The binder covers a patch of ribosomal RNA small subunit methyltransferase G from Corynebacterium glutamicum, where two helices lie near a short strand and its flanking loops. The surface mixes small and bulky hydrophobic side chains with several acidic ones. All structures and outcomes described here are computed predictions, and none has been measured.

Target sequence: MLYRSISCPKGTFFMTTPPAAAEIFGDNLEKAIAYHESLATDGSVRGFIGPREVPRLWDRHILNCGVIGEAMDEGISVADIGSGAGLPGIPLAIARPDLNITLIEPLLKRSVYLNEVKEALNLDNVTVIRGRAEEKVVRKQVGLVDIVTSRAVAPLGKLATWSLPLVKIGGRMVAMKGSSVEEEIERDAKEIRKAGGTDIKVYTVGEALLSEPTTLISIRREK

Starting minibinder, 85 residues: DDYSELSEEDKEKVEEIITKVIIEVDGNVTDSNKDKIRKEILKRLRENGVDTSKMENMKISAFKIGSRYIFIFELGVHITVTLFN

Computed backbone of the complex, before any changes:
């Protein structure tokens, strides 16, 4: 069947895999490469990744997400809010097979894709839940986890309101943020505290491996 | 790095032969036939004058994600062939 459509483009032959990918993904590097190729082809066709982002998948998406587990304890539970096409949750799951990861994604087409990736890559540490993190039924299905993570899904205050109810008391939300994170902290401080957040920390990960290290904000759930 | 040391002509032969073999098996690459596919690729490379002495450990990984078939060949570097239906 695959070759009965001669009009299908031939595969890409010589692909340069960044050296950082081998360090981040270790024995699971081939799964990360397969995920990269899936996003670059099927993900682009299905509209999950814009055409201009395809050349940047390693540098701006997969590597940056793969390093977020740098400070995560072994064997903990993690939920990824608004996972989309799997960012950051799938790279994290590949890099850290010891973590128990739940991907929360409201859109049907995206949740179907996440399950395709989970099954094809044998990511036994991944569970996909279709829905929104703020919904009661989703919160009941997910329960409380050690860490809630996310990328680029909302302003910090709203993100805290959605994330912290899923976090165990004493656990943390850990979100990927850009250069405006300090301004967001000042702006949203009251909303964060109302959501039960405390002990706000901003730090970078992947500094030894990435030309543009990943900025993380960590907020503890106090109550 | 075995593949990187090849001439550009020999790199093109590697690309062509891998593609031909994957097409001939209709993308049917499984855990049970990977060794046979690897040996066939190496045999054809030798027949075409490519030094395969450092390629004997070539590893093949195969994934099907949605409508894409992704084949990864480890030759000191990772060479990826992606096909779709």
């Amino acid at each position: 069947m695959l070759y009965r459509s001669i009009s299908c483009p031939k595969g890409t032959f010589f692909m340069t895999t960044p050296p950082a990918a081998a360090e981040i993904f270790g024995d699971n590097l081939e799964k990360a490469i397969a995920y990269h190729e899936s996003l670059a082809t099927d993900g682009s066709v299905r509209g999950f990744i814009g055409p201009r982002e395809v050349p940047r998948l390693w540098d701006r998406h997969i590597l940056n997400c793969g390093v977020i587990g740098e400070a995560m304890d072994e064997g903990i539970s993690v939920a990824d809010i608004g996972s989309g096409a799997g960012l950051p949750g799938i790279p994290l799951a590949i890099a850290r097979p010891d973590l128990n990861i739940t991907l929360i994604e409201p859109l049907l087409k995206r949740s179907v894709y996440l399950n395709e990736v989970k099954e094809a890559l044998n990511l036994d540490n991944v569970t996909v839940i279709r829905g929104r993190a703020e919904e009661k039924v989703v919160r009941k299905q997910v329960g409380l986890v050690d860490i809630v993570t996310s990328r680029a899904v909302a302003p910090l205050g709203k993100l805290a309101t959605w994330s912290l109810p899923l976090v165990k008391i004493g656990g943390r939300m850990v979100a990927m943020k850009g250069s405006s994170v300090e301004e967001e902290i000042e702006r949203d401080a009251k909303e964060i505290r109302k959501a039960g957040g405390t002990d706000i920390k901003v730090y970078t990960v992947g500094e030894a491996l990435l030309s543009e290290p990943t900025t993380l904000i960590s907020i503890r759930r106090e109550k | 790095d075995d593949y990187s040391e090849l001439s550009e002509e020999d790199k093109e032969k590697v690309e062509e032969i891998i593609t031909k073999v994957i097409i001939e098996v209709d993308g049917n690459v499984t855990d049970s036939n990977k060794d046979k596919i690897r040996k066939e690729i190496l045999k054809r490379l030798r027949e075409n004058g490519v030094d395969t002495s450092k390629m004997e450990n070539m590893k093949i990984s195969a994934f099907k994600i949605g409508s894409r078939y992704i084949f990864i060949f480890e030759l000191g570097v990772h060479i990826t062939v992606t096909l779709f239906n």

At the start, the binder lays F63, I65, I70 and I72 of its sheet around target A34. Its first helix and third strand meet target F13. Each design is compared with the baseline, the best design up to that point.

## Design 1: positions 67 and 80

S67→K and T80→V give a better predicted binder. In the binder's third strand, valine keeps threonine's backbone hydrogen bond to target F13 and contact with E37, and adds packing against F13, which may favor the more hydrophobic side chain. Binder K67, in a loop, finds no steady partner. The pose shifts, and both swaps enter the baseline.

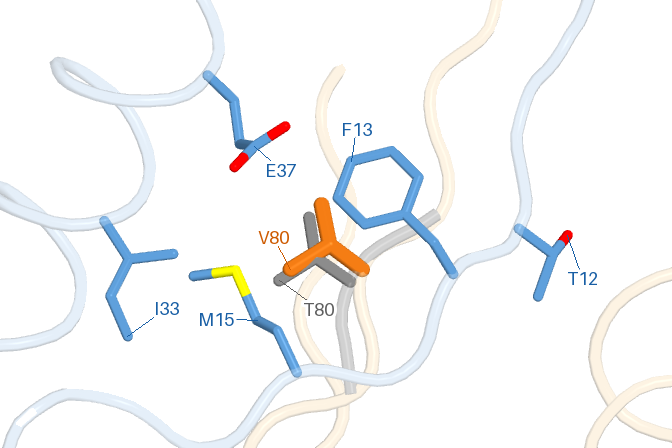
T80→V, with the old side chain gray, the new one orange, and target residues including F13 and E37 blue. Dashes in these pictures mark polar contacts in a single prediction; a bond that most other predictions lack is treated as absent in the text.

## Design 2: positions 72 and 84

I72→K with F84→A is predicted to weaken binding greatly, and the baseline stands. The variant cannot be placed reliably. Binder I72, in the second strand, had rested on target E30, I33 and A34, where burying a charge could be costly. Binder F84 had only grazed the target.

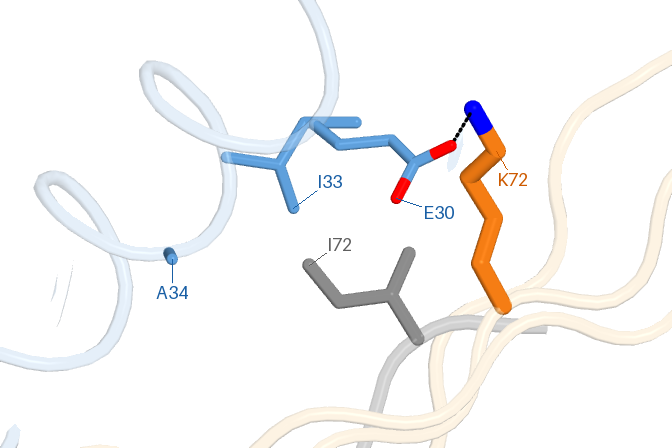
I72→K beside target E30, I33 and A34.

## Design 3: positions 65, 66 and 78

I65→W, G66→K and H78→V are predicted to destabilize the complex severely and are dropped. No dependable pose emerges. Tryptophan may not fit where the binder's first strand sets I65 between target A34 and V117, but its effect cannot be separated from the two loop swaps.

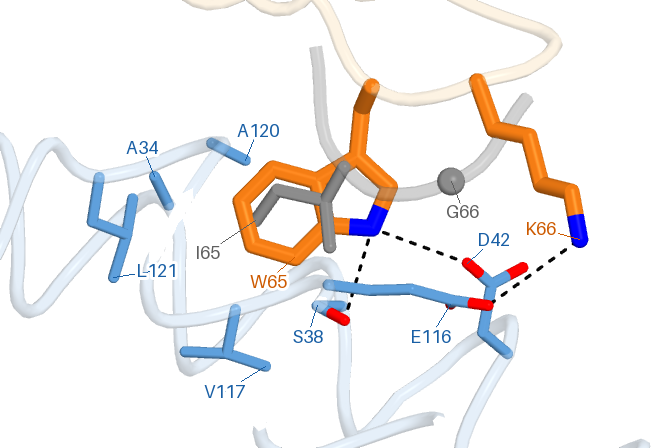
I65→W and G66→K near target A34, S38, E116 and V117.

## Design 4: positions 3, 63 and 68

Y3→W, F63→H and R68→N make a much poorer predicted binder, so none is kept. The smaller, more polar histidine retains target A34 but loses E30, K31 and L121. Asparagine still hydrogen-bonds to target T41 but cannot replace arginine's salt bridge to D42. In the shifted pose, binder position 3 also leaves target F14.

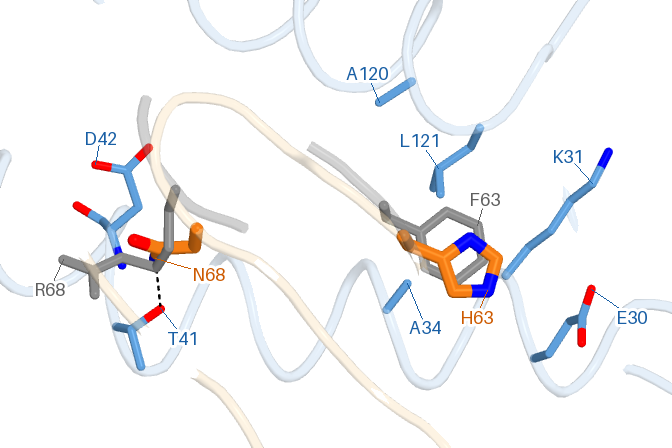
F63→H and R68→N with target A34, T41, D42 and L121.

## Design 5: positions 63 and 79

F63→W and I79→V are predicted to weaken binding and are set aside. Both strand positions keep their partners, so their own contacts do not explain the result. Elsewhere, binder R68 loses its hydrogen bond to target T41, perhaps as the sheet adjusts to the larger ring.

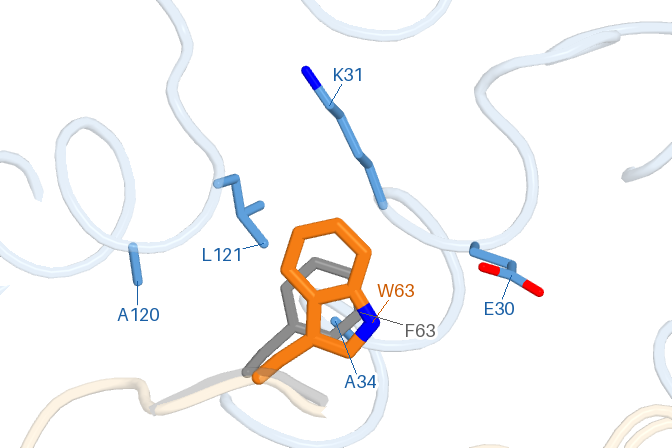
F63→W against target E30, K31, A34 and L121.

## Design 6: positions 11, 68 and 72

With K11→R, R68→E and I72→V, the design is a far poorer predicted binder. Glutamate keeps the hydrogen bond to target T41 but trades a salt bridge for likely repulsion from E37 and D42. The shorter valine no longer reaches target A34. Binder R11 gains packing on target F14, apparently too little to compensate, and the baseline holds.

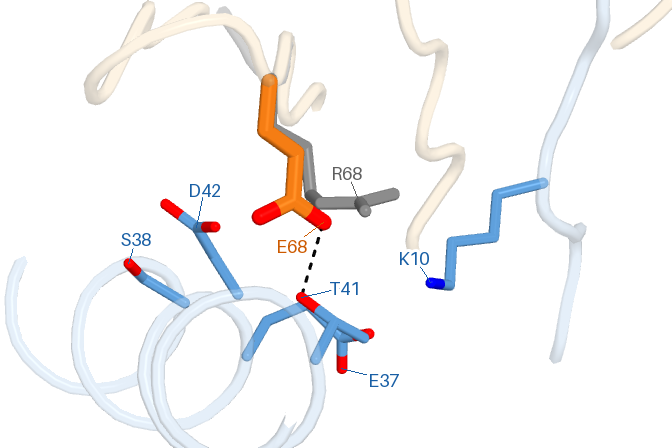
R68→E near target E37, T41 and D42.

## Design 7: positions 23, 64 and 83

I23→V, K64→A and L83→F are predicted to destabilize the complex and are not retained. Shortening binder helix residue 23 removes its contact with target I6, and position 83 loses its faint contacts. Position 64 still just brushes target A120. Thinner packing at the rim may account for the decline.

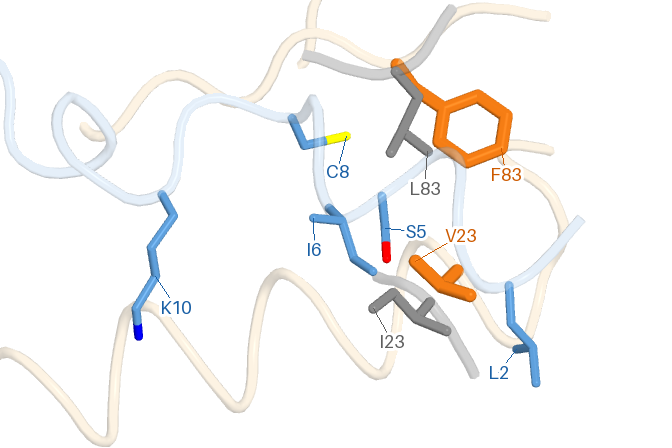
I23→V and L83→F near target S5, I6 and K10.

## Design 8: positions 65 and 81

I65→V plus V81→S is predicted to weaken binding sharply, and both are discarded. Without a trustworthy pose, the cause is uncertain. Valine may be too short to bridge the target's helices as binder I65 does. Binder V81 had little target contact, but serine could make the third strand less stable.

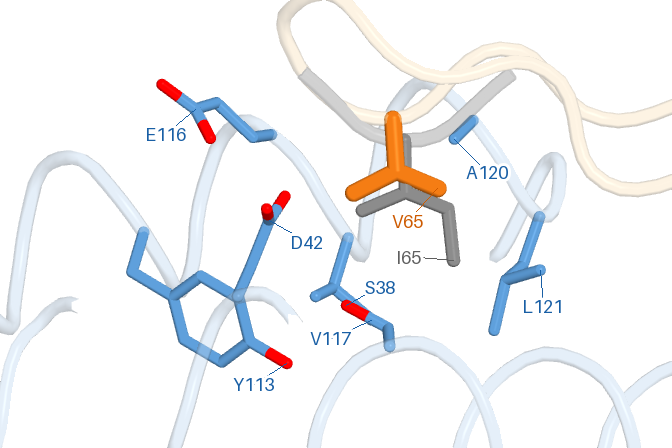
I65→V facing target S38, E116, V117 and A120.

## Design 9: positions 19, 70 and 85

T19→H, I70→Y and N85→L are predicted to stabilize the complex, and all three join the baseline. In the second strand, tyrosine gives up target A34, keeps E37 and S38, and adds a hydrogen bond to T41. Histidine preserves the binder helix's hydrogen bond to target T12, while the terminal leucine has no lasting contact. No single swap can be credited.

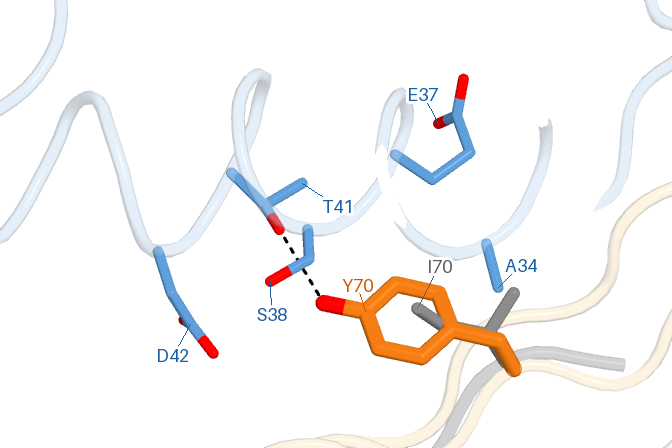
I70→Y among target A34, E37, S38 and T41.

## Design 10: positions 70 and 78

Y70→I and H78→G are predicted to strengthen binding, and this becomes the baseline. The restored isoleucine regains target A34 at the cost of the T41 hydrogen bond. Glycine sheds the loop histidine's contacts with target M15, L29, E30 and I33.

The pose shifts, bringing binder I18 onto target T12 and binder L75 onto target F14. The third strand now pairs through binder I79, V81 and L83 with target M15, F13 and G11. Glycine's flexibility may permit this arrangement, though neither swap is tested alone.

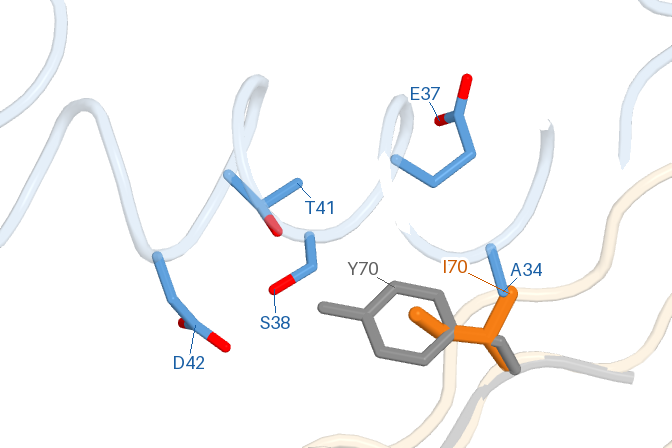
Y70→I among target A34, E37, S38 and T41.

## Design 11: positions 11 and 15

K11→L and E15→I yield a much poorer predicted binder and are left behind. Both binder helix positions still touch target F14, but isoleucine cannot make glutamate's side-chain hydrogen bond to the F14 backbone. Losing that polar anchor may explain why the pose and strand pairing shift.

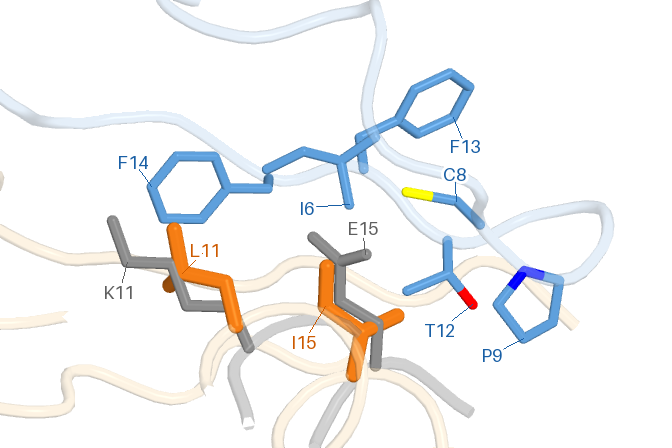
E15→I and K11→L near target I6, T12 and F14.

## Design 12: positions 64 and 79

K64→R with I79→Q is predicted to destabilize the complex greatly, leaving the baseline unchanged. Binder position 64 remains marginal, so 79 is the likelier cause. Isoleucine had packed against target I33 and paired its backbone with M15. The polar glutamine does neither and lies on target F14 in an altered pose.

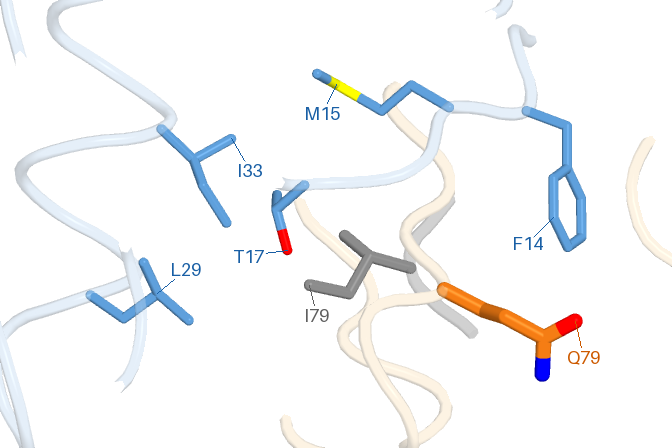
I79→Q with target F14, M15 and I33.

## Design 13: positions 18, 19 and 25

I18→L, H19→I and V25→N are predicted to weaken binding substantially and are rejected. Binder positions 18 and 19 both let go of target T12, and isoleucine has no polar group to replace histidine's hydrogen bond. The helix moves toward target R4 and C8. Binder position 25 has no steady contact before or after.

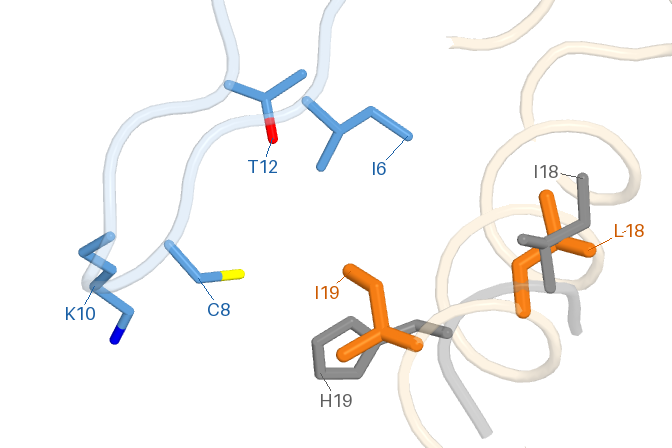
H19→I and I18→L near target C8 and T12.

## Design 14: positions 63 and 79

F63→M and I79→Y produce a far poorer predicted binder, and neither carries forward. Methionine keeps target E30 and A34 but misses K31 and L121, which the flat ring had reached. Tyrosine leaves target I33 and M15 for F14 and T16 as the pose shifts, suggesting a poor fit in isoleucine's place.

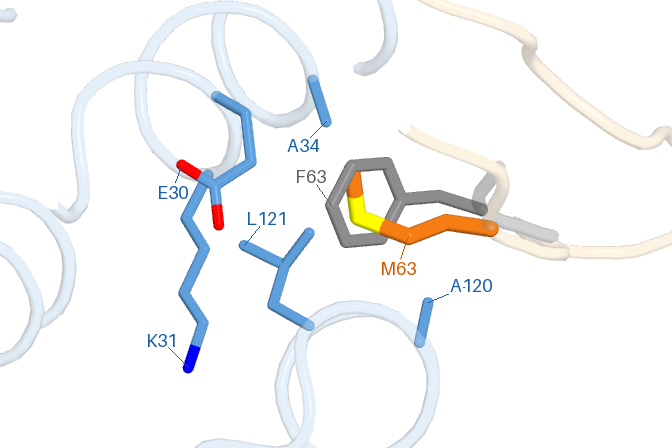
F63→M beside target E30, K31, A34 and L121.

## Design 15: positions 15, 72 and 83

E15→P, I72→W and L83→R are predicted to destabilize the complex severely, so the baseline stays. The pose is unresolved, and any of the swaps could contribute. Proline may disrupt the binder's helix, tryptophan may crowd target I33 and A34, and arginine puts a charge where leucine had lain against target F13 and E37.

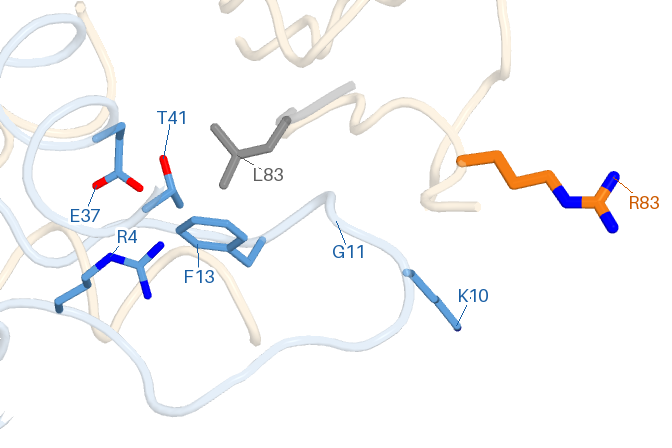
L83→R, laid onto the baseline pose, near target G11, F13 and E37.

## Design 16: positions 19 and 65

H19→R and I65→L are predicted to weaken binding greatly and are not adopted. Arginine stays on target T12, hydrogen-bonding to its backbone. Leucine, however, keeps only target S38, losing A34, E116, V117 and A120. Since leucine and isoleucine are isomers, side-chain shape appears to matter here.

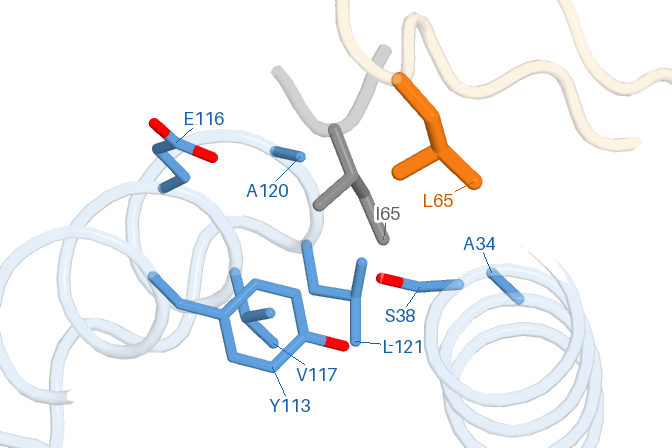
I65→L facing target A34, S38, V117 and A120.

## Design 17: positions 63, 72 and 78

Combining F63→M, I72→K and G78→R gives a much poorer predicted binder, which is set aside. Its placement is too uncertain to read contacts. The swaps plausibly disturb the hydrophobic cluster over target A34 while restricting the binder loop's flexibility.

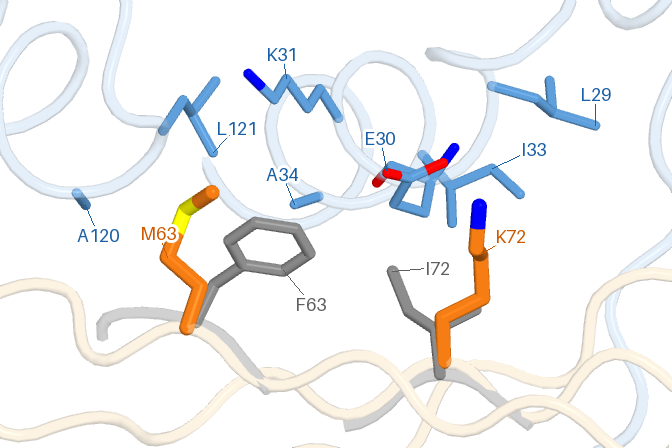
F63→M and I72→K, superimposed on the baseline pose, with target E30, I33 and A34.

## Design 18: positions 14 and 68

V14→E and R68→E are predicted to destabilize the complex strongly, and the baseline remains. No reliable pose is found. One new carboxylate replaces a binder helix valine that had touched target F14, and the other replaces the salt-bridge partner of target D42. Lost packing and charge repulsion are both plausible causes.

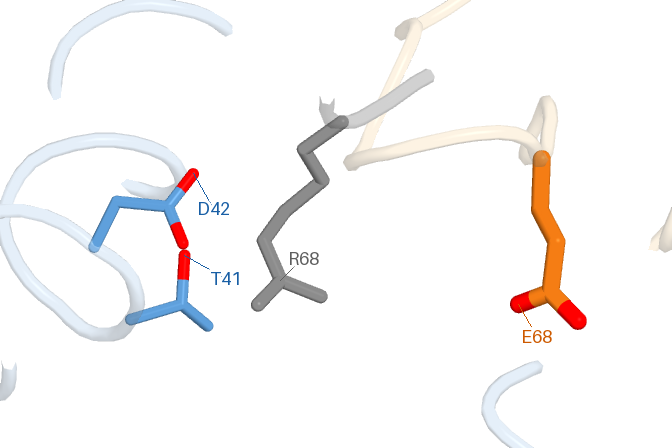
R68→E, overlaid on the baseline pose, beside target T41 and D42.

## What the target favors

Design 10 is the best overall and a far better predicted binder than the start. It carries T19→H, S67→K, H78→G, T80→V and N85→L.

Final sequence: DDYSELSEEDKEKVEEIIHKVIIEVDGNVTDSNKDKIRKEILKRLRENGVDTSKMENMKISAFKIGKRYIFIFELGVGIVVTLFL

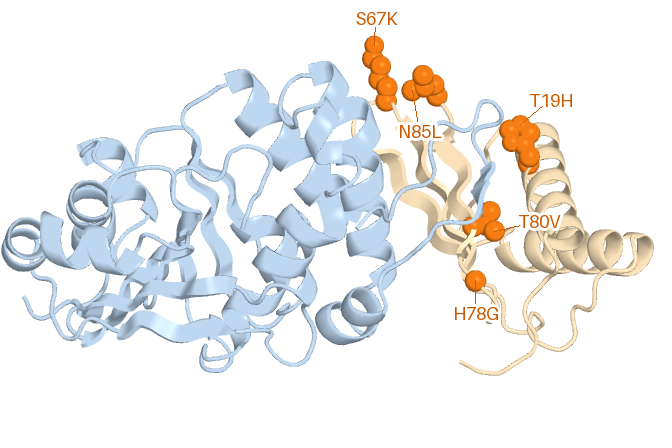
The final complex, with the target pale blue, the binder pale orange, and side chains that differ from the start as orange spheres.

Over the target's helices, the predictions favor a closely fitted hydrophobic sheet: phenylalanine at binder position 63 and isoleucines at 65, 70 and 72, all meeting target A34. Position 70 also tolerates tyrosine. At the edge of this cluster, binder R68 supplies a positive charge for target D42 and a hydrogen bond to T41.

Along the target's strand, they favor backbone pairing through hydrophobic binder I79, V81 and L83, with valine at 80 and glycine at 78. The binder's helix adds packing from V14 and I18, and hydrogen bonds from E15 and H19 to target F14 and T12.

Because the swaps come in groups, these individual preferences are inferences. The predictions argue against an acid at binder position 68, changes of size or shape at 63, 65, 72 and 79, and the loss of hydrogen-bonding side chains at 15 and 19.